# Side-chain recognition between a minibinder and a Funneliformis protein

The target was 220_t:CDS:1, a protein from the fungus Funneliformis, possibly represented here by a single domain.

Target sequence: MNRQRNNRAANNQNRRDRVVERDNLVANINRARIFPPYVQNPNRILSLLRRNSRRPKRKYHGYDLIYVITKEEARIHNHVTDDIIVRNVANVLWRESTRGQKEQYISLARDVNYLI

Starting binder, 93 residues: MKTHTAEDFKRALQKAFDELGLNFKVESVEIYDVEFKDGLISYKVFVMARDEDNKDAALHVTADQKPDDPDVYSVYLEGGGEKISFEITLPAQ

Computed backbone of the complex, before any changes:
């Protein structure tokens, strides 16, 4: 048995599997629940942010909100919880989002920050 | 009183990354908090960058004005696999 060959092939397959999983999640995530965010109550968003972080922040950016909303959608509806995959998808959604879509999240973050 | 712009941070952060040998290319910068603590400015800045693998890196930056040099800021950066501190110089106001 060639252990070195098997380890390299497994590592390449794992990397390709994560790229495939990221691309699948990007394709399958319900964008109608992301843009605009399905949760728009700042108190509910703040609860979601705190549930997904052990360290309280004094200020959140709009990216923090799309990340936590993406994470919740991926968990509940796509059954994806690998944080590397979820973060990569949130980054793609943020990068591909329009200025107006970003402003929706930035405005919500401002409302959330007012509560803190 | 006038504060700094996103472009000020983009240039200063890119220069610092290059000097530190960090392989981030800054794509966008947003200042999302400005606080004044004892007359000193503290910024919170969100940065979207590309790393050396050309993958997106979301970076959170805190920049605290130094009391002994008003143009110099102590930066704490988290994200993209990094948790680092360094200094940047921003344009004089």
């Amino acid at each position: 048995m060639n252990r070195q060959r098997n380890n390299r092939a497994a590592n390449n397959q794992n990397r390709r599997d994560r790229v495939v999983e990221r691309d699948n999640l990007v394709a399958n995530i319900n964008r109608a629940r992301i843009f605009p965010p399905y949760v728009q109550n700042p108190n509910r968003i703040l609860s979601l942010l705190r549930r997904n972080s052990r360290r309280p922040k004094r200020k959140y950016h709009g990216y923090d909100l799309i990340y936590v909303i993406t994470k919740e959608e991926a968990r509940i509806h796509n059954h994806v919880t690998d944080d590397i995959i979820v973060r990569n998808v949130a980054n793609v959604l943020w990068r591909e989002s329009t200025r107006g879509q970003k402003e929706q999240y930035i405005s919500l973050a401002r409302d959330v920050n007012y509560l803190i | 009183m006038k504060t700094h712009t996103a472009e000020d941070f983009k240039r200063a952060l890119q220069k610092a990354f290059d000097e530190l040998g960090l392989n981030f290319k800054v794509e966008s910068v947003e200042i999302y908090d400005v606080e004044f603590k004892d007359g000193l400015i503290s910024y919170k800045v969100f940065v979207m960058a590309r790393d050396e693998d050309n993958k997106d890196a979301a970076l959170h930056v805190t920049a605290d004005q130094k009391p002994d040099d008003p143009d110099v800021y102590s930066v704490y950066l988290e994200g993209g696999g990094e948790k680092i501190s360094f200094e940047i110089t921003l344009p004089a106001q």

The target's site combined a positively charged loop, K57 to H61, with helical residues including Y63, D64, N91, W94 and R95. The binder faced it with three β-strands. All structures and outcomes described here were computational predictions, not laboratory measurements. Each trial mutated the best binder so far, called the template, and was compared with it.

## Trial 1: K44→M

For K44→M, predicted binding was much lower. The binder's K44, on strand 2, had rested against the target's K59, and the mutant could not be placed reliably. Methionine keeps the long chain but lacks a polar tip, which may matter beside this charged loop.

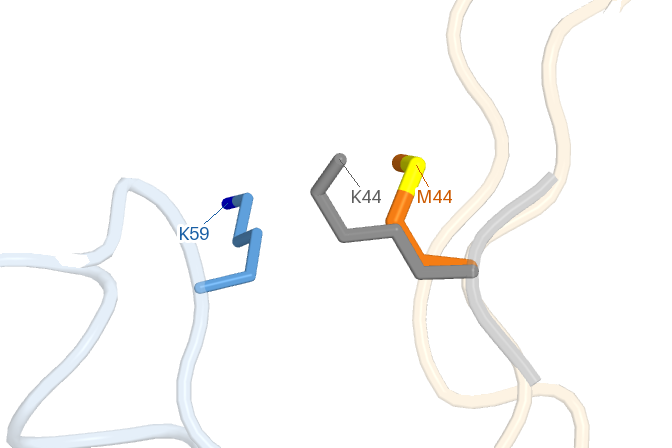
K44→M overlaid on the template's pose near the target's K59, with the old side chain gray, the new one orange and target residues blue. In every panel, a dashed line is a polar contact in that particular model; the text goes by what most predictions agree on, which may be fewer bonds.

## Trial 2: H60→W

In summary, H60→W was a large predicted setback. On strand 3, the histidine had touched the target's Y63 and hydrogen-bonded to its D64. No dependable complex emerged with tryptophan, whose larger ring may have been unable to fit while preserving that bond.

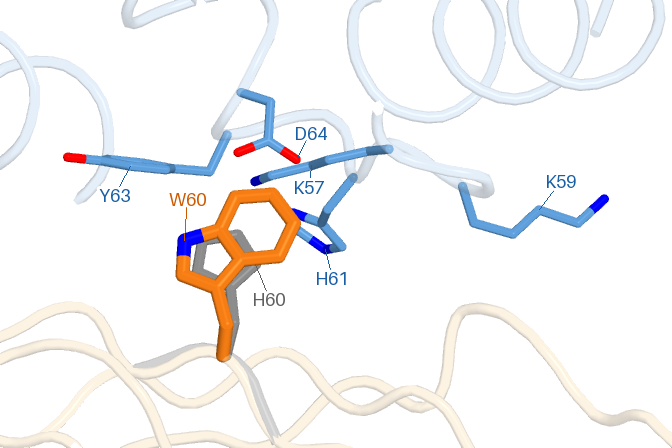
H60→W overlaid on the template's pose, with the target's H61, Y63 and D64.

## Trial 3: K37→D

Taken on its own, K37→D appeared to disfavor modelled binding strongly. This strand 1 lysine had no persistent target contact, yet the mutant's placement became uncertain. The contacts did not explain the loss.

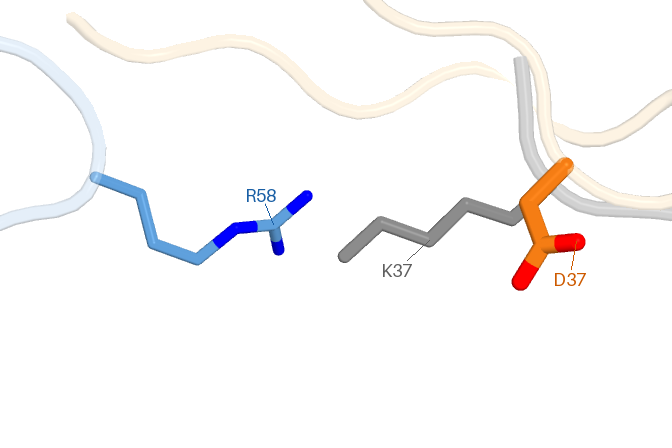
K37→D overlaid on the template's pose, with the target's R58.

## Trial 4: F24→L

The binder was changed by F24→L, and enhanced binding was predicted. Neither side chain at this loop position made steady contact with the target, so any benefit was presumably indirect, perhaps through the binder's own packing. The mutant became the template.

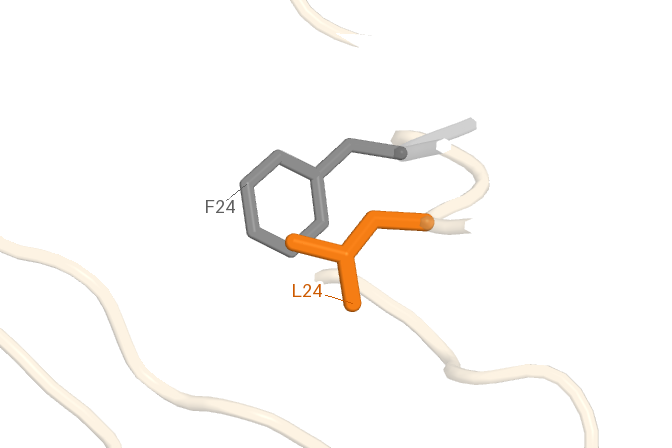
F24→L, with no target residue close enough to be drawn.

## Trial 5: D56→M

The mutation D56→M was made, and the computed outcome was a decline in binding. On strand 3, the aspartate had formed a salt bridge with the target's R95. Methionine kept the backbone hydrogen bond to the target's N91 and lay against N91, V92 and R95, while the binder's E27 took up a bridge to R95. These contacts apparently could not replace a well-placed carboxylate.

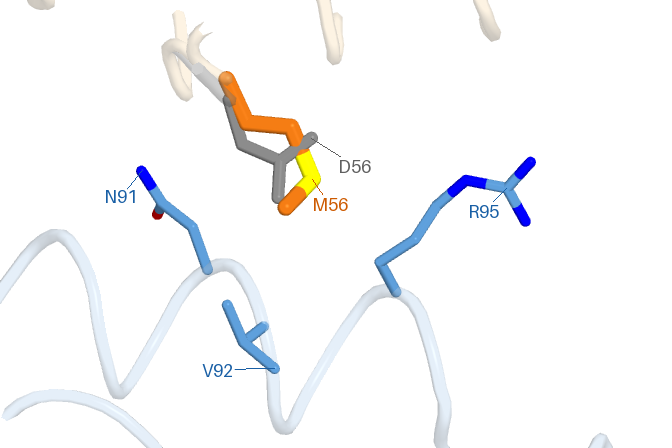
D56→M with the target's N91, V92 and R95.

## Trial 6: L24→F, D53→F and T62→V

For L24→F, D53→F and T62→V together, predicted binding was lower. The new loop residue F53 leaned on the target's R15, while positions 24 and 62, the latter on strand 3, still had no steady partner. Undoing the earlier leucine mutation may have contributed, but the effects could not be separated.

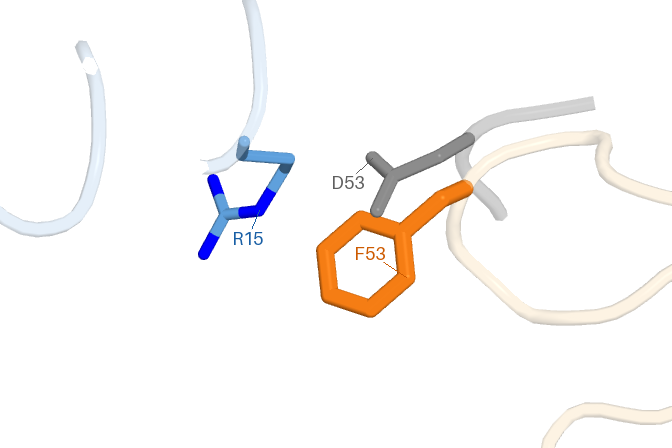
D53→F with the target's R15.

## Trial 7: K55→M

In summary, K55→M was a predicted improvement. The strand 3 lysine had made no lasting contact, whereas methionine settled against the target's V19 and R22. An uncharged, flexible chain plausibly suited the valine and the hydrocarbon stem of the arginine better. M55 joined L24 in the template.

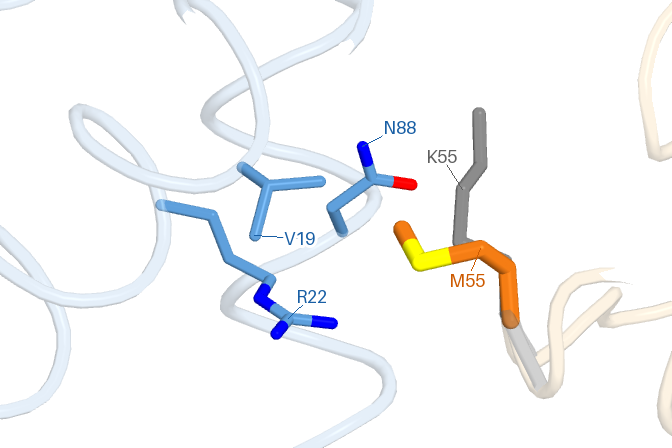
K55→M with the target's V19, R22 and N88.

## Trial 8: D56→M

Taken on its own in the new template, D56→M again appeared to disfavor modelled binding. As before, methionine lay against the target's N91, V92 and R95 but gave up the salt bridge. New bridges from the binder's E27 to R95 and from its D53 to the target's R15 did not make up the difference, suggesting that the location of the charge mattered.

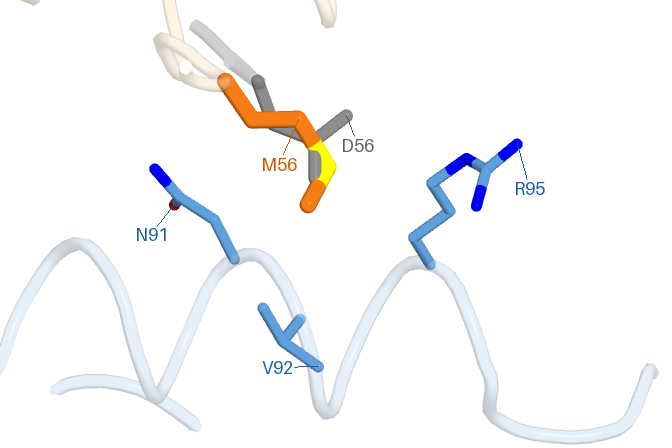
D56→M beside the target's N91, V92 and R95.

## Trial 9: R50→K

The binder was changed by R50→K, with essentially no net effect on predicted binding. This strand 2 position stayed positive and close to the target's R95, so any repulsion probably remained. Elsewhere, the binder's D53 paired with the target's R15, and its M48 left the target's Y63.

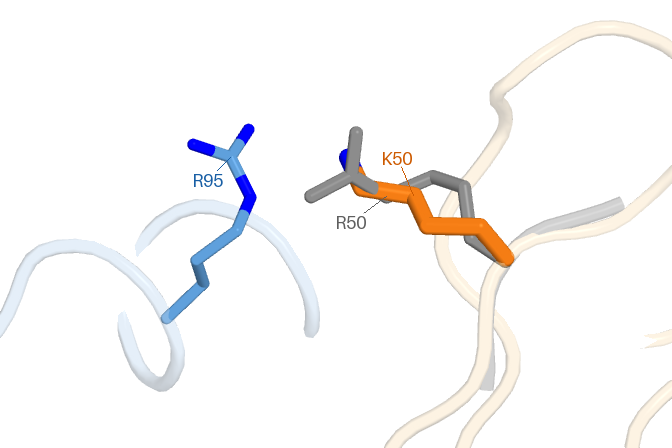
R50→K with the target's R95.

## Trial 10: Y32→Q

The mutation Y32→Q was made, and the computed outcome was a steep decline in binding. From strand 1, the tyrosine had spanned the target's K59, Y60 and H61. Glutamine hydrogen-bonded to the Y60 backbone but packed only against H61, and the binder's D33 and K44 both lost their hold on K59. The broad ring probably helped seat the whole target loop.

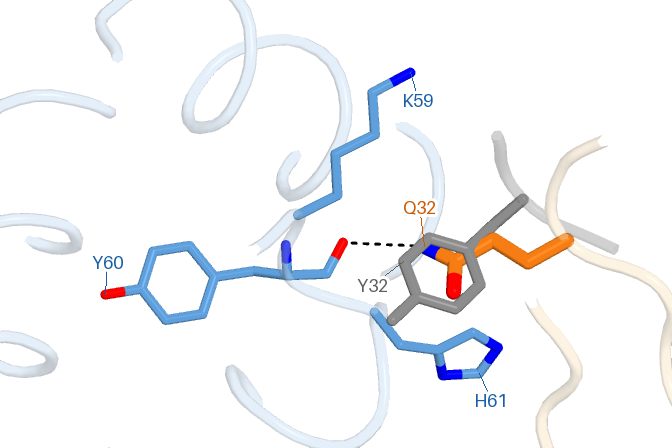
Y32→Q with the target's K59, Y60 and H61.

## Trial 11: Y32→Q, D56→M and V72→I

For Y32→Q, D56→M and V72→I together, predicted binding was much lower. No trustworthy complex was obtained. The first two mutations, each unfavorable alone, removed the ring on the target's loop and the charge facing its R95. The role of position 72, on strand 4 and previously without steady contact, remained unknown.

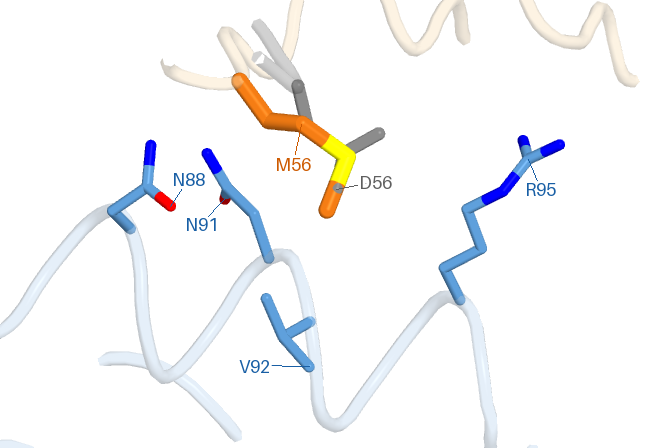
D56→M with the target's N88, N91, V92 and R95.

## Trial 12: F46→M, M55→P and E78→Q

In summary, F46→M, M55→P and E78→Q were jointly a large predicted setback. In the template, F46 on strand 2 had packed against the target's H61 and Y63, M55 against its V19 and R22, and E78 on strand 4 had bridged to its R55. The mutant's position was unresolved. Losing the ring, losing the charge or putting proline into a strand could each have contributed.

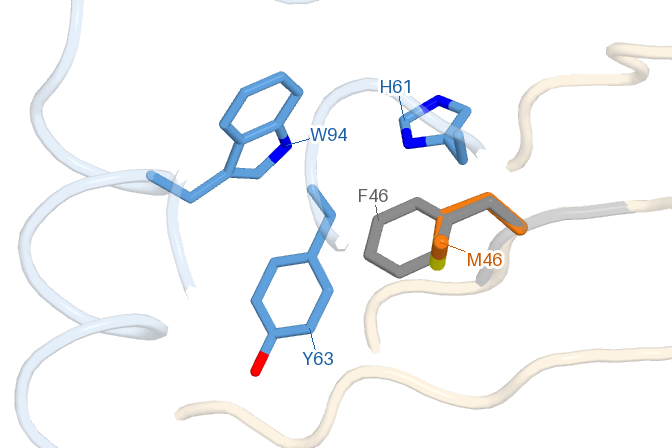
F46→M overlaid on the template's pose, with the target's H61, Y63 and W94.

## Trial 13: K44→Q, F46→M and K83→Q

Taken together, K44→Q, F46→M and K83→Q appeared to disfavor modelled binding strongly. Q44 shifted from the target's K59 to R58, and Q83 on strand 5 removed a positive charge near the target's R55. M46 still reached the target's H61 and Y63, but the binder's Y32 lost Y60 and its M48 lost Y63. Methionine may have supported this cluster less well than a flat ring, although it was not tested alone.

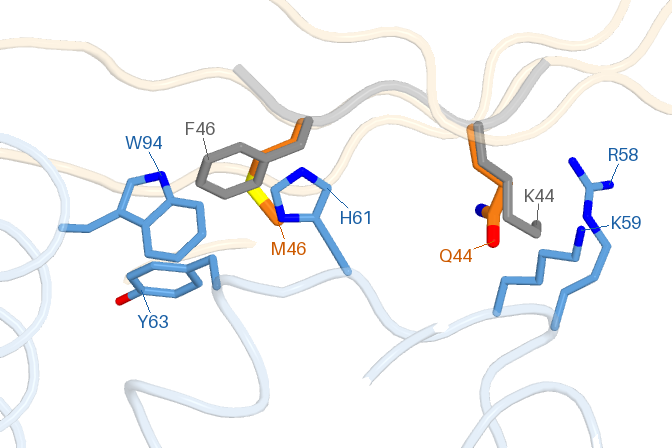
F46→M and K44→Q with the target's R58, K59, H61, Y63 and W94.

## Trial 14: F46→D

The binder was changed by F46→D, and severely impaired binding was predicted. A short carboxylate replaced the ring that had met the target's H61 and Y63, and no credible binding arrangement remained. This single mutation supported the inference that the aromatic patch needed a large nonpolar partner.

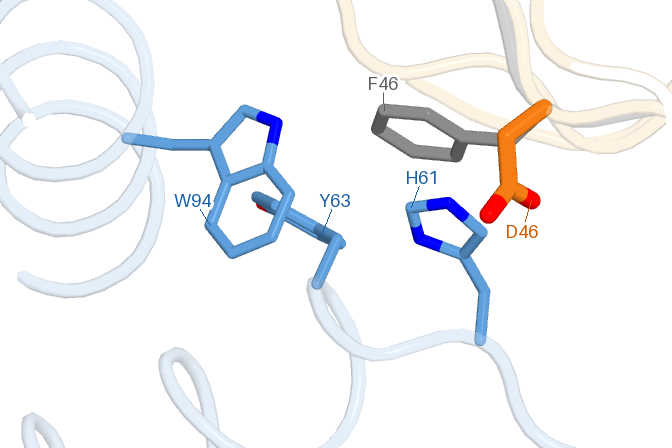
F46→D overlaid on the template's pose, with the target's H61, Y63 and W94.

## Trial 15: K44→E, R50→L and A57→V

The mutations K44→E, R50→L and A57→V were made, and computed binding was about unchanged. E44 formed a salt bridge with the target's R58, L50 removed the like charge near its R95, and V57 on strand 3 only grazed its N91, as alanine had. The binder's M48, however, lost the target's Y63 and W94. Better electrostatics may have been offset by poorer packing, and the template was kept.

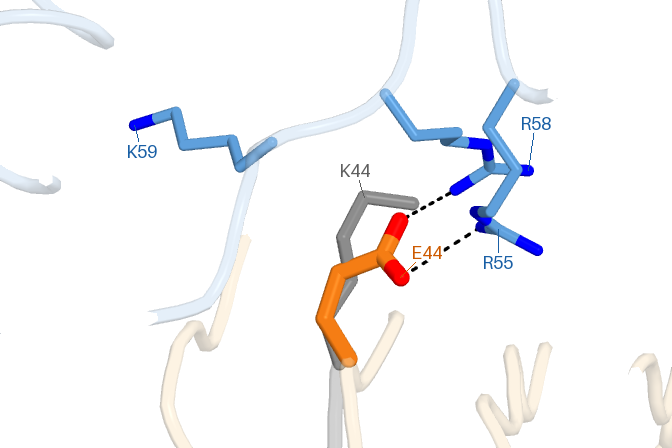
K44→E with the target's R55, R58 and K59.

## Trial 16: Y32→F, M55→Q and A58→V

For Y32→F, M55→Q and A58→V together, predicted binding was much lower. The set removed a hydroxyl beside the target's loop, made the partner of its V19 polar, and enlarged a strand 3 alanine that had sat against its Y63. With no reliable model of the complex, none could be singled out.

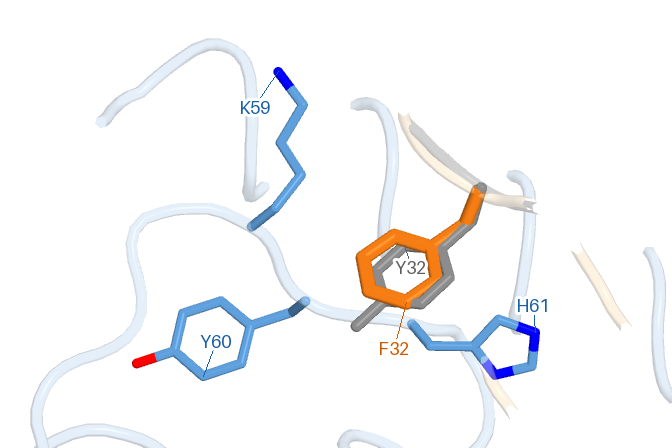
Y32→F overlaid on the template's pose, with the target's K59, Y60 and H61.

## Trial 17: E19→K, E30→D and K44→Q

In summary, E19→K, E30→D and K44→Q were jointly a predicted improvement. Position 19, in the binder's first helix, made no steady contact before or after. On strand 1, the shorter D30 kept the hydrogen bond to the target's H61 without packing against it. Q44 lay along the target's R58 and hydrogen-bonded to the K59 backbone. A neutral amide plausibly suited this positive loop, though Q44 had also appeared in the unfavorable trial 13 and its share was not isolated. All three mutations entered the template.

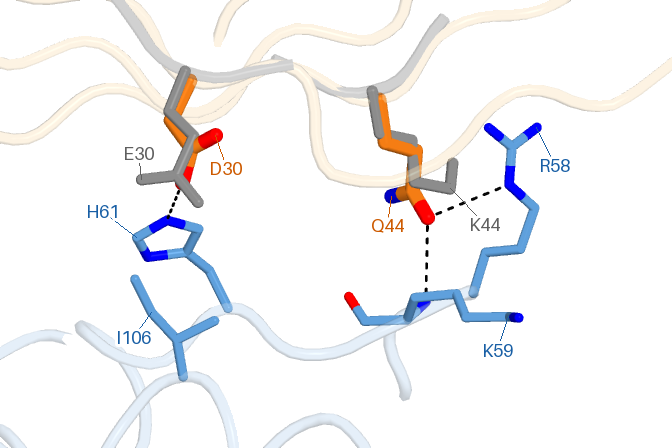
E30→D and K44→Q with the target's R58, K59, H61 and I106.

## Trial 18: D33→E

Taken on its own, D33→E appeared about neutral for modelled binding. The longer strand 1 side chain still touched the target's K59 but lost the aspartate's salt bridge to it, suggesting that this bridge was dispensable. D33 was retained.

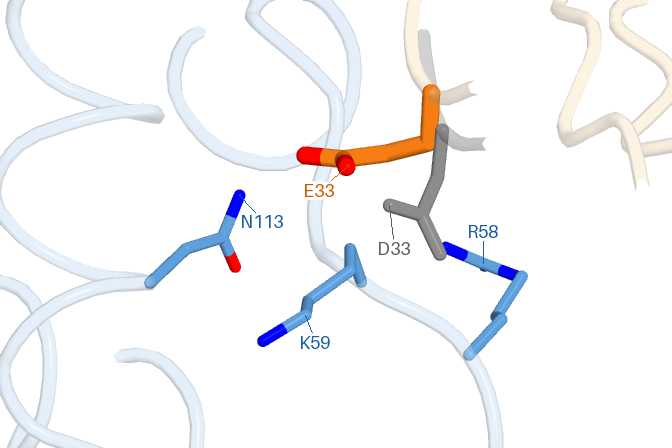
D33→E with the target's R58, K59 and N113.

## Trial 19: V34→I

The binder was changed by V34→I, with no appreciable effect on predicted binding. Both are β-branched residues suited to strand 1, and neither engaged the target steadily. The template stayed as it was.

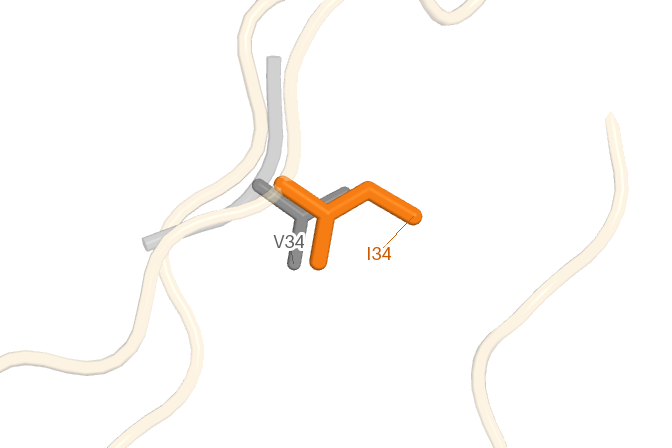
V34→I, with no target residue close enough to be drawn.

## The final design and the target's preferences

The best design came from trial 17 and carried E19→K, F24→L, E30→D, K44→Q and K55→M. Its interface was modelled with confidence, and its predicted binding was far better than that of the starting binder.

Final sequence: MKTHTAEDFKRALQKAFDKLGLNLKVESVDIYDVEFKDGLISYQVFVMARDEDNMDAALHVTADQKPDDPDVYSVYLEGGGEKISFEITLPAQ

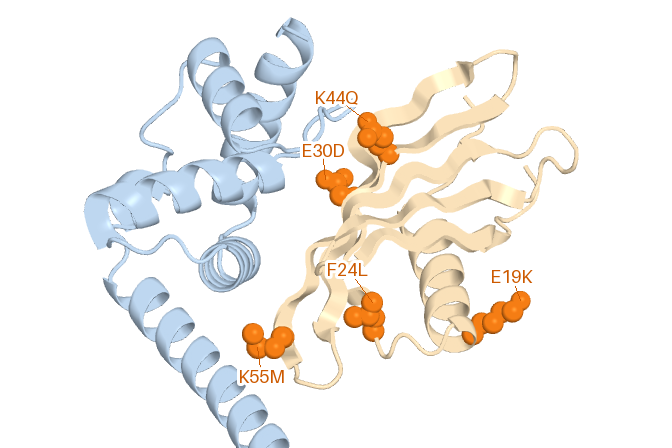
The final complex, with the target pale blue, the binder pale orange and side chains that differ from the start as orange spheres.

The predictions favored an aromatic core on the binder: Y32 across the target's K59, Y60 and H61, and F46 against its H61 and Y63, with M48 and the small A58 completing the packing around Y63 and W94. Around this core, they favored polar partners: aspartate at binder position 56 for the target's R95, histidine at 60 for its D64, and an acid at 30 for its H61. Glutamine or glutamate at 44 could engage the target's R58 within combined mutations. Leucine at 24 and methionine at 55 were also preferred, although neither held a steady target contact in the final model.

The predictions argued against replacing either core ring with a small or polar side chain, against tryptophan at 60, against methionine at 44 or 56, and, for reasons unexplained, against aspartate at 37. Contacts gained elsewhere did not compensate for losing the ring at 32 or the charge at 56.